Client: My target is a thiol-disulfide isomerase-like thioredoxin from Belliella: MLQELKTDTLQNLIKENEKVVVQYGATWCGNCRIMKPKMKRLSNDYEGITFLYVDAEKLPESRKLASVTNLPTFATFSGGSLVNQIQTNKEEALKTLIDEIANN

The starting design is a minibinder of 79 residues: GEEMSEEEKELRELLKKVRKRIEPLDKIGEAVARRFVPEGEEDEEIEDFIDEFNKKMFKERNPLVAIRDALIERIEALQ

Modelled complex:
């Protein structure tokens, strides 16, 4: 399940959930629209990982938890800390990023 | 509730002007995304077009965002 955050609470969620994957996006971002359904499909392939979507234009404190210079940016968190991030429009690269925290 | 400084008032007016230049780009980006990226479909040619469009959009948008962020930072420093 991919959950879209409505409030600026990502810091709480990464503390409460051992493994988190975030897609940072925005409504004007076509690549974000392309990647969101791919992220949603991948969310069904992993147990114990929380999949989140963050509008980087609306949630500034959540945006600051990664280095979001272009969109989409995908970031992984484990044990309350940022592990890695990439900018991609390819599902294969996204899967490799997620596998990094899934295999711990 | 007290009156803002003259500097803060001027910076907020400039900020409004910068935001008015960003807004049309965002509206165009959203319209292109809605027209060419229907939900649930994958098409390599469309994805390539959107990727190239996205790069051009960021090239136009990023300088305006940098100006916006500098104005915001200065306003916050006055607080």
């Amino acid at each position: 399940m991919l959950q879209e955050l409505k409030t600026d609470t990502l810091q709480n969620l990464i503390k409460e959930n051992e493994k988190v994957v975030v897609q940072y996006g925005a409504t004007w971002c076509g690549n974000c629209r392309i990647m969101k359904p791919k992220m949603k499909r991948l969310s069904n392939d992993y147990e114990g990982i929380t999949f989140l979507y963050v509008d980087a234009e609306k949630l500034p404190e959540s945006r600051k938890l990664a280095s979001v210079t272009n969109l989409p940016t995908f970031a992984t968190f484990s044990g309350g800390s940022l592990v890695n991030q990439i900018q991609t429009n390819k599902e294969e690269a996204l899967k490799t990023l997620i596998d990094e925290i899934a295999n711990n | 509730g007290e009156e803002m400084s003259e500097e803060e008032k001027e910076l907020r007016e400039l900020l409004k002007k910068v935001r008015k230049r960003i807004e049309p780009l965002d509206k165009i980006g959203e319209a292109v995304a809605r027209r060419f990226v229907p939900e649930g479909e994958e098409d390599e040619e469309i994805e390539d077009f959107i990727d190239e469009f996205n790069k051009k959009m960021f090239k136009e948008r990023n300088p305006l965002v940098a100006i916006r962020d500098a104005l915001i930072e200065r306003i916050e420093a006055l607080q």

Where do the two meet?

Consultant: Two binder helices and the loop between them lie against the region around the target's Trp28. That tryptophan sits in a loop, just before a target helix that begins with Gly30 and Asn31 and continues through Arg33, Ile34 and Lys38. The target's Glu57, Asn70 and Leu71 border the site. Structures and binding changes alike come from a prediction model's assessment of each interface, not from measurement.

Client: Let's call the best design at each point the parent. What does Gly29Pro do?

Consultant: Gly29, in the binder's first helix, only grazes the target's Trp28. The mutant comes out far behind in the prediction and is dropped. It has no reliable pose from which to read contacts. Proline lacks a backbone NH and tends to bend helices, so it probably distorts this one right beside the site.

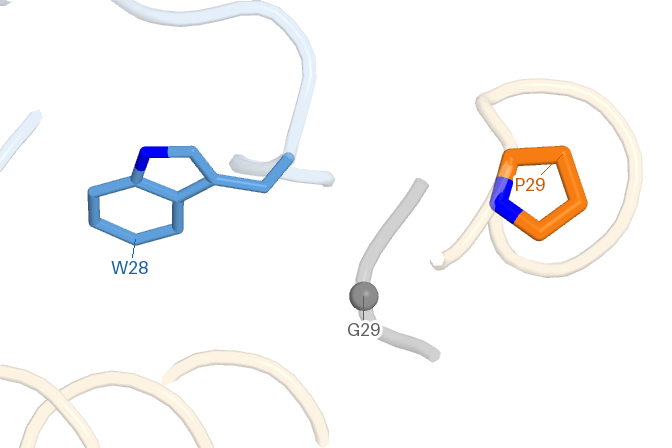
Gly29Pro is laid onto the parent's pose, with the old residue in gray, the new one in orange and the target's Trp28 in blue. In every panel, a dashed line is a polar contact in that particular model; the text follows the consensus of the predictions, so the two can differ.

Client: What about Ile50Gln?

Consultant: Ile50, in the second helix, rests against the target's Gly30, Asn31 and Ile34. Computed binding goes down, so isoleucine stays. Glutamine touches the target's Gly30 and hydrogen-bonds to its backbone, but gives up the other packing. The new bond apparently does not repay the loss of a nonpolar fit.

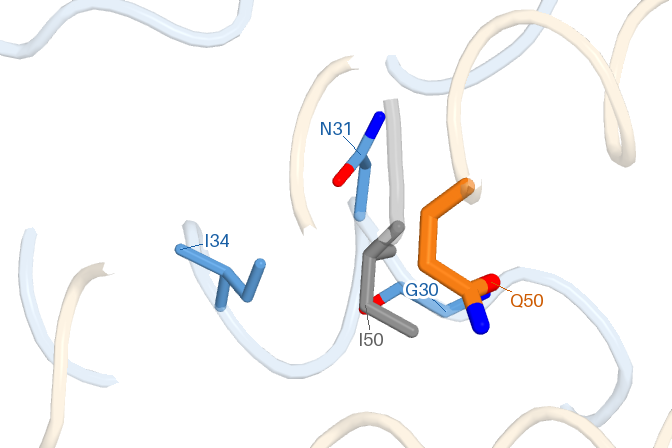
Ile50Gln is shown with the target's Gly30, Asn31 and Ile34.

Client: And Ile50Met together with Arg61His?

Consultant: Ile50 covers that same patch, while Arg61, further along the helix, lies against the target's Trp28 and forms a salt bridge with its Glu57. The pair is predicted to impair binding and is set aside. Met50 keeps the target's Gly30 and Ile34 but loses Asn31, and His61 keeps the tryptophan contact without the salt bridge. Either loss could be responsible.

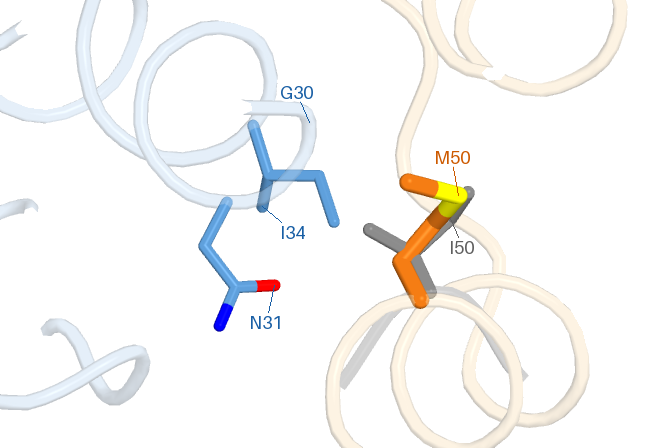
Ile50Met appears beside the target's Gly30, Asn31 and Ile34.

Client: How does Asn54Asp fare?

Consultant: Asn54, in the second helix, touches the target's Asn31 and hydrogen-bonds to the backbone of its Leu71. This mutant is predicted to bind more tightly and becomes the parent. Asp54 bonds instead to the backbone of the target's Gly30 and Asn31, and to the Asn31 side chain. Backbone NH groups at the start of a helix lack partners within it, so a negatively charged acceptor probably suits this spot. Elsewhere, the binder's Ala33 gains a backbone hydrogen bond to the target's Arg33, and the binder's Met57 leaves the target's Trp28.

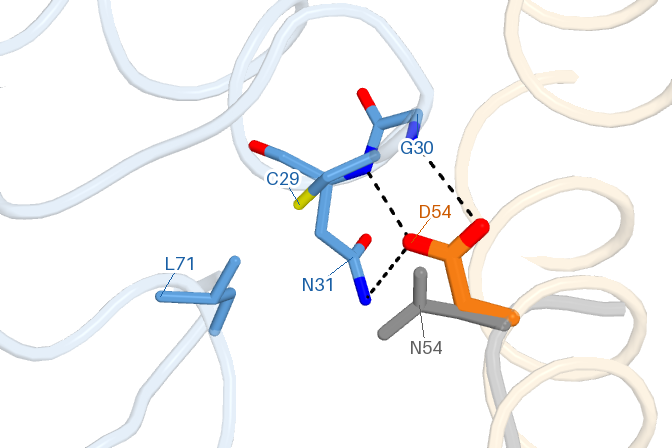
Asn54Asp is shown among the target's Cys29, Gly30, Asn31 and Leu71.

Client: What happens with Asp26Val and Asp69Met?

Consultant: Asp26, in the first helix, touches the target's Trp28 and sits near the like charge of its Glu57. Asp69, in the second, has no steady partner. The mutant underperforms in silico and is not kept. Val26 retains the tryptophan contact, and Met69 finds no partner. The binder's Glu30 and Met57 gain contacts around the target's Trp28, while the binder's Ala33 loses its hydrogen bond. These mixed changes do not clearly explain the result.

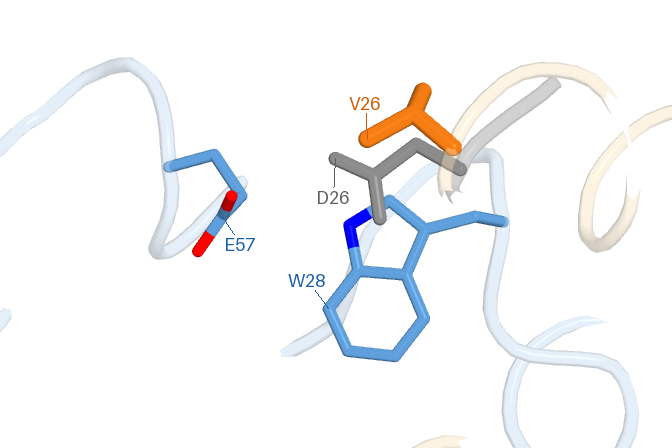
Asp26Val is drawn with the target's Trp28 and Glu57.

Client: What does Ile72Arg do?

Consultant: Ile72 is in the second helix and makes no lasting contact with the target. Computed binding is essentially unchanged, so the parent stands. Arginine makes no lasting contact either. The binder's Glu30 gains a hydrogen bond to the target's Thr27 and the binder's Ala33 loses its own, with no evident net effect.

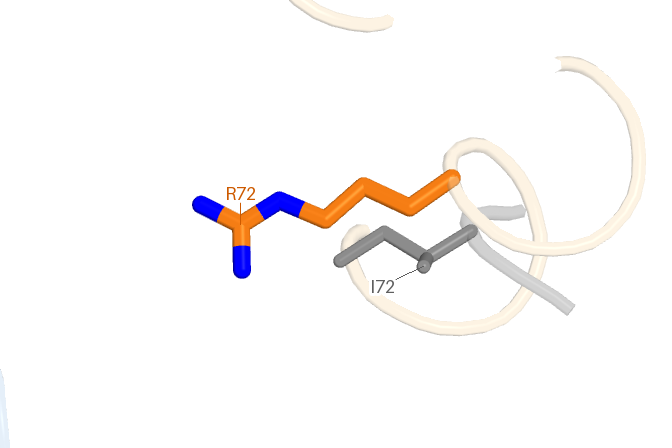
Ile72Arg is shown with no target residue close enough to draw.

Client: And Glu3Val?

Consultant: Glu3 lies in the loop at the binder's N-terminus, without a steady target partner. The mutant comes out level in the prediction and is not carried forward. Valine also stays off the target. The binder's Ala33 again loses its hydrogen bond, which suggests that this bond matters little.

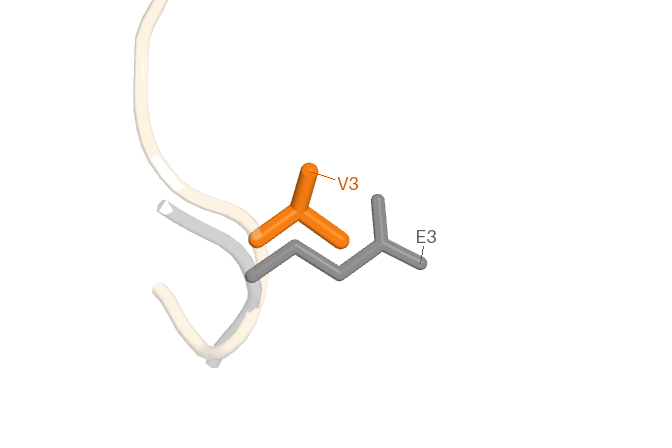
Glu3Val appears with no target residue near enough to include.

Client: What about Ala33Val?

Consultant: The binder's Ala33, in the first helix, makes that backbone bond to the target's Arg33. Predicted binding holds steady, and alanine stays. Valine leans on the arginine instead, while the binder's Glu30 bonds to the target's Thr27 and touches its Trp28. There seems to be room for a slightly larger side chain, but no reward.

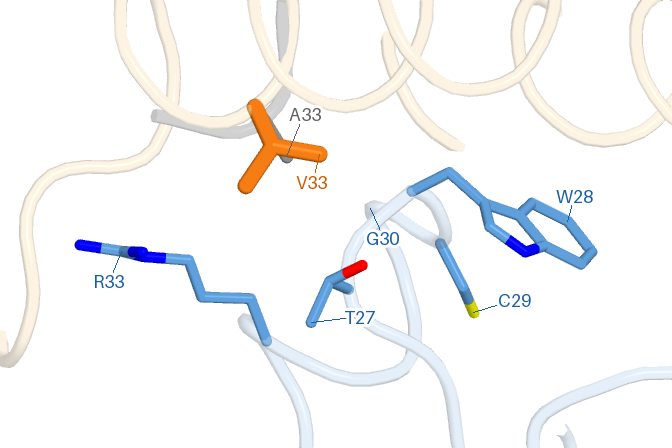
Ala33Val is shown with the target's Thr27, Trp28, Cys29, Gly30 and Arg33.

Client: How do Glu47Val and Arg61Phe do together?

Consultant: Both are in the second helix. Glu47 touches the target's Ile34 and forms a salt bridge with its Lys38, and Arg61 does likewise with the target's Trp28 and Glu57. The mutant outperforms the parent in silico, and both mutations are kept. Val47 only brushes the target's Asn89, whereas Phe61 lies against its Trp28 and Glu57. Other contacts shift too, with the binder's Ala33 reaching the target's Trp28 and the binder's Val37 reaching the target's Gly30. The salt bridges appear dispensable here, perhaps because nonpolar packing compensates, but neither mutation can be credited alone.

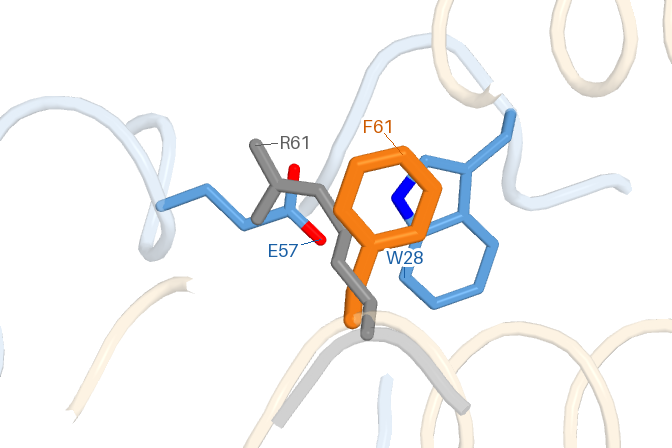
Arg61Phe is shown by the target's Trp28 and Glu57, with the old binder laid onto the new pose.

Client: What follows from Phe61Ile?

Consultant: Phe61 contacts the target's Trp28 and Glu57. Computed binding goes up, making this mutant the parent. Ile61 touches only the tryptophan, so an aromatic ring is evidently unnecessary, and a compact aliphatic group may fit better. The contacts alone do not settle it, since the binder also loses a hydrogen bond from Asp26 and brings its Glu73 near the target's similarly charged Glu61.

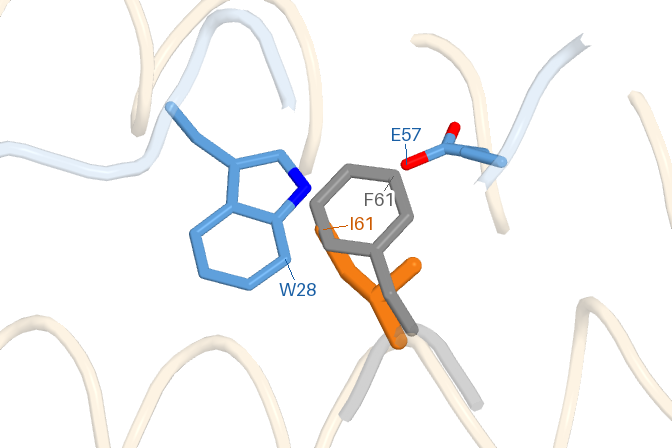
Phe61Ile appears next to the target's Trp28 and Glu57.

Client: And Ala66Leu?

Consultant: Ala66, in the second helix, has no regular contact with the target. The prediction puts mutant and parent about even, so alanine remains. Leucine finds no partner either, and its extra bulk presumably adds nothing to the interface.

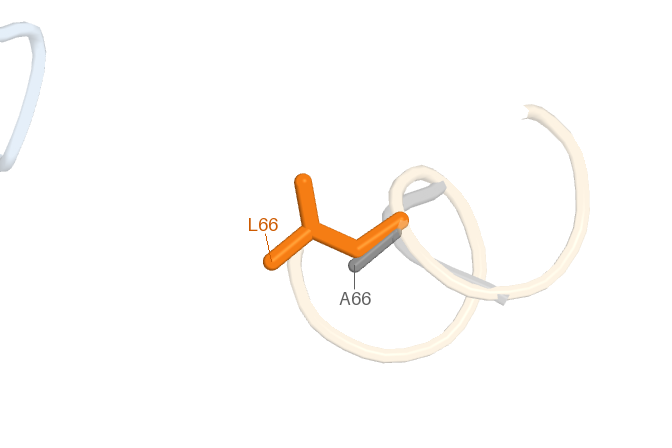
Ala66Leu is drawn without target residues, as none is close enough.

Client: What does Asp51Ser do?

Consultant: Asp51, in the second helix, hydrogen-bonds to the target's Asn31. Modelled binding stays about the same, and the parent is retained. Serine makes that bond too, suggesting that this position can do without a negative charge.

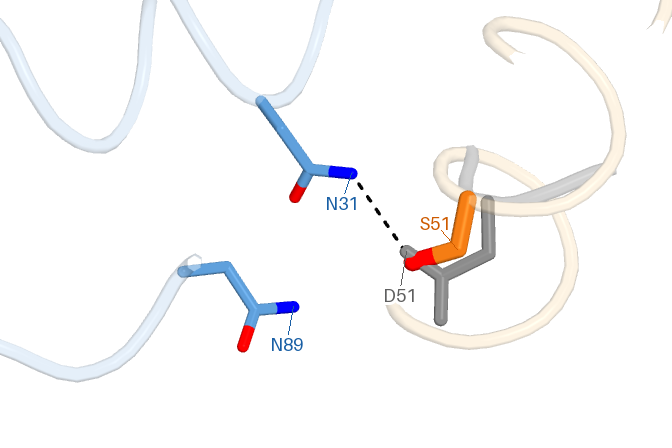
Asp51Ser is shown with the target's Asn31 and Asn89.

Client: What about Asp26Val by itself?

Consultant: In this parent, Asp26 sits near the target's negatively charged Glu57 and no longer rests on its Trp28. The mutant ties in silico and is not adopted. Valine removes the like-charge pairing and touches the tryptophan, as does the binder's Glu30, but the binder's Ala33 loses that contact. The gains and losses may cancel.

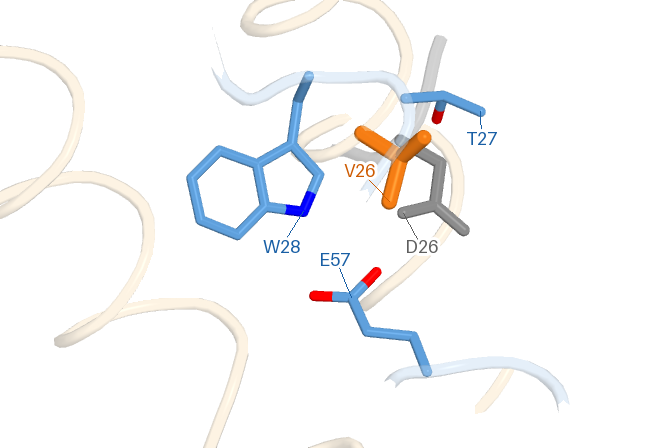
Asp26Val appears with the target's Thr27, Trp28 and Glu57.

Client: How about Ala33Gly with Glu41Met?

Consultant: The binder's Ala33 rests on the target's Trp28, and Glu41, in the connecting loop, skims the target's Ile34. This mutant is predicted to bind more weakly and is discarded. Gly33 hardly reaches the target's Trp28 and Arg33, and Met41 only grazes its Arg33 and Ile34. The binder's Glu42 also trades packing on the target's Ile34 for a salt bridge with its Arg41. Glycine removes a contacting methyl group and can loosen a helix, a plausible cause, though the loop mutation may contribute.

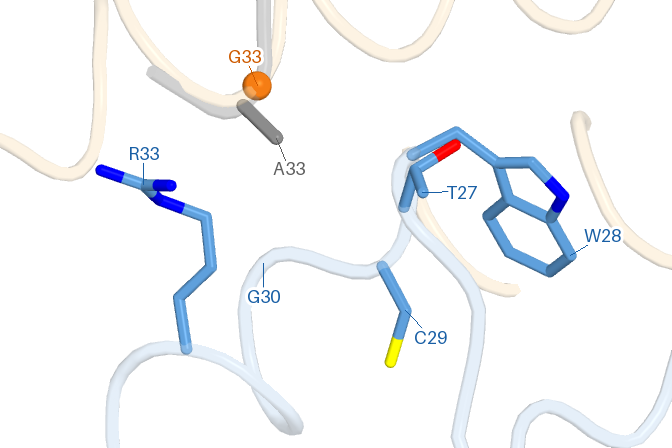
Ala33Gly is drawn with the target's Thr27, Trp28, Cys29, Gly30 and Arg33.

Client: And Ile50Val?

Consultant: Ile50 now sits against the target's Gly30 and Asn31. Computed binding scarcely moves, so isoleucine stays. Valine preserves both contacts, and the binder's Asp51 gains a hydrogen bond to the target's Asn89. Unlike glutamine, valine is branched near the backbone and nonpolar, which probably lets it do the same job.

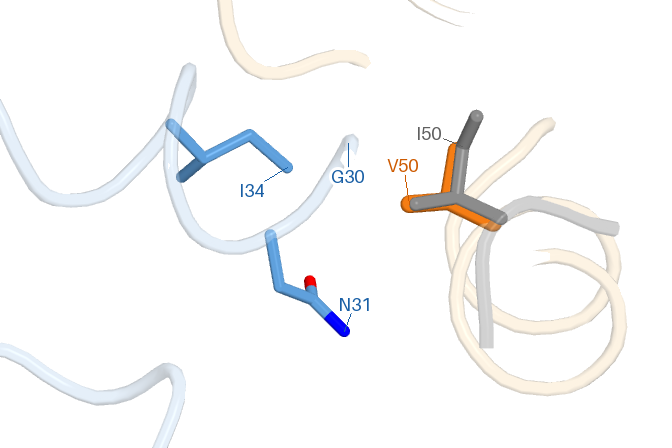
Ile50Val is shown beside the target's Gly30, Asn31 and Ile34.

Client: What do Asp26Val and Asp69Met do on this parent?

Consultant: Asp26 is near the target's Glu57, and Asp69 now touches its Pro60. The pair comes out even in the prediction and is not kept. Val26 meets the target's Trp28 as the binder's Ala33 leaves it, and Met69 maintains the proline contact. The same pair underperforms on the earlier parent, so its effect seems to depend on the surrounding interface.

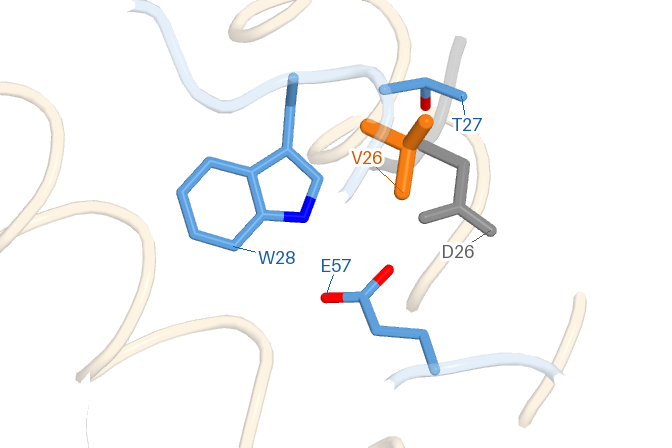
Asp26Val is pictured near the target's Thr27, Trp28 and Glu57.

Client: What about Ile50Thr with Met57Trp?

Consultant: Ile50 contacts the target's Gly30 and Asn31, and Met57, on the same helix, lies against the target's Trp28. The mutant comes out behind in the prediction, leaving the parent in place. Thr50 keeps those contacts and adds the target's Ile34, while Trp57 still meets the target's tryptophan. The binder's loop rearranges its contacts, with Val37 and Glu42 losing their packing on the target's Arg33 and Ile34, respectively. Polarity at position 50 or bulk at 57 could be the cost, but the two cannot be separated.

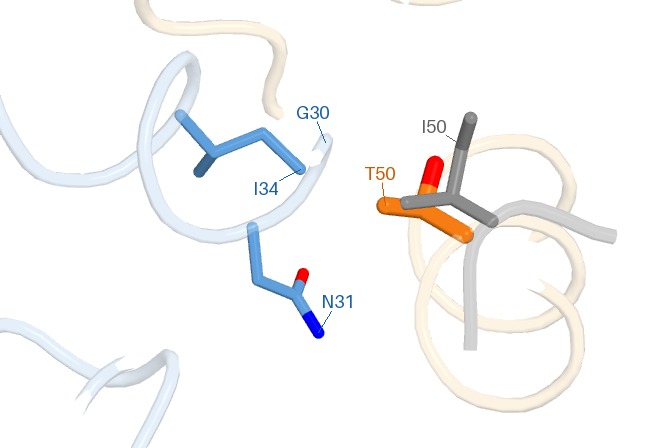
Ile50Thr appears with the target's Gly30, Asn31 and Ile34.

Client: And Asp26Val with Glu60Leu?

Consultant: Asp26 neighbours the target's Glu57, while Glu60, in the second helix, has no steady partner. No real change in binding is predicted, and neither mutation is retained. Val26 again touches the target's Trp28, and Leu60 stays unengaged. Relieving the like-charge pairing once more seems to bring little.

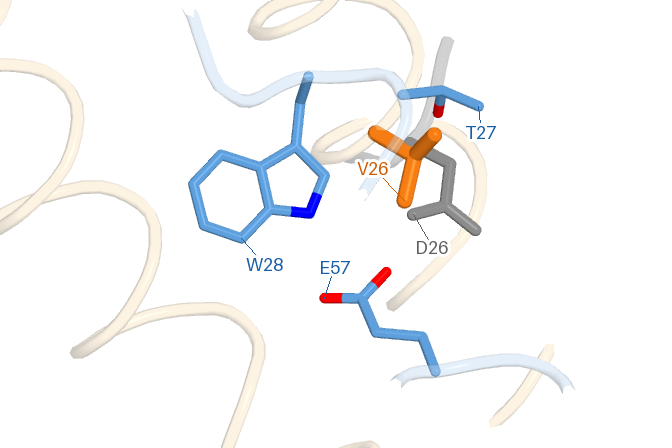
Asp26Val is shown alongside the target's Thr27, Trp28 and Glu57.

Client: How do Pro38Glu and Asn62Trp fare?

Consultant: Pro38, in the connecting loop, brushes the target's Arg33, and Asn62, in the second helix, hydrogen-bonds to the target's Arg63. The mutant roughly matches the parent in silico and is not taken forward. Glu38 has no steady contact, but Trp62 spreads across the target's Trp28, Ala56, Glu57 and Arg63. Meanwhile the binder's Val37 loses its backbone bond to the target's Arg33. Losses in the loop may offset the added packing, or that packing may simply be worth little.

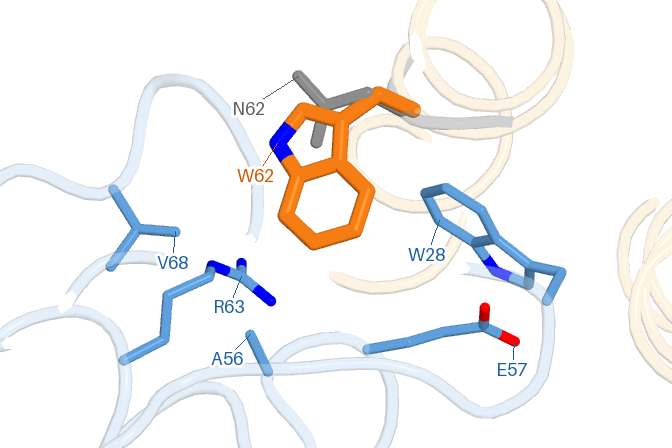
Asn62Trp is drawn among the target's Trp28, Ala56, Glu57, Arg63 and Val68.

Client: Which design is best overall?

Consultant: The one carrying Glu47Val, Asn54Asp and Arg61Ile, the last reached by way of phenylalanine. It comes out far ahead of the start in the prediction, with a confidently modelled interface. Its sequence is: GEEMSEEEKELRELLKKVRKRIEPLDKIGEAVARRFVPEGEEDEEIVDFIDEFDKKMFKEINPLVAIRDALIERIEALQ

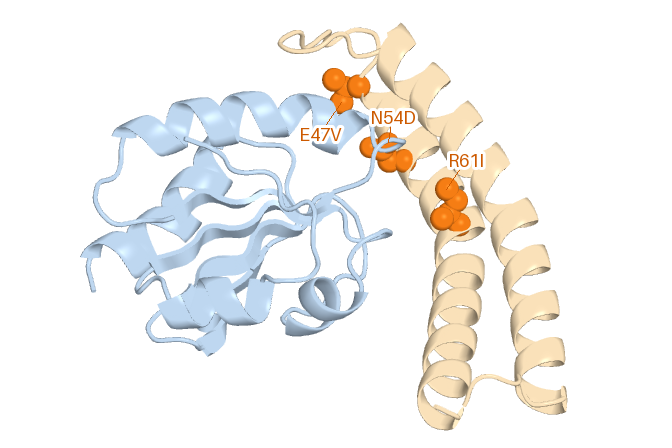
The whole final complex shows the target in pale blue and the binder in pale orange, with side chains that differ from the start as orange spheres.

Client: So what does this target want from a binder?

Consultant: At the start of the target's Gly30 helix, the predictions favor aspartate at binder position 54 to accept backbone hydrogen bonds. Beside it they favor a branched nonpolar residue at 50, either isoleucine or valine. At 51, aspartate and serine serve about equally as partners for the target's Asn31.

Around the target's Trp28, they favor a nonpolar surround, supplied by the binder's Ala33, Met57, Phe58 and Ile61. Isoleucine is preferred to phenylalanine at 61, and valine is tolerated at 33. In the binder's loop, Val37 covers the target's Arg33 and Ile34, and Glu42 pairs with its Lys38. The case for binder positions 37, 42 and 58 rests on modelled contacts alone, and Val47 has no separately established benefit.

The predictions argue against proline at binder position 29 and glutamine at 50. Glycine at 33, methionine or threonine at 50, tryptophan at 57 and histidine at 61 deserve caution, though each appears only alongside another mutation. Single changes away from the interface leave computed binding about where it is, and extra contacts do not by themselves raise it.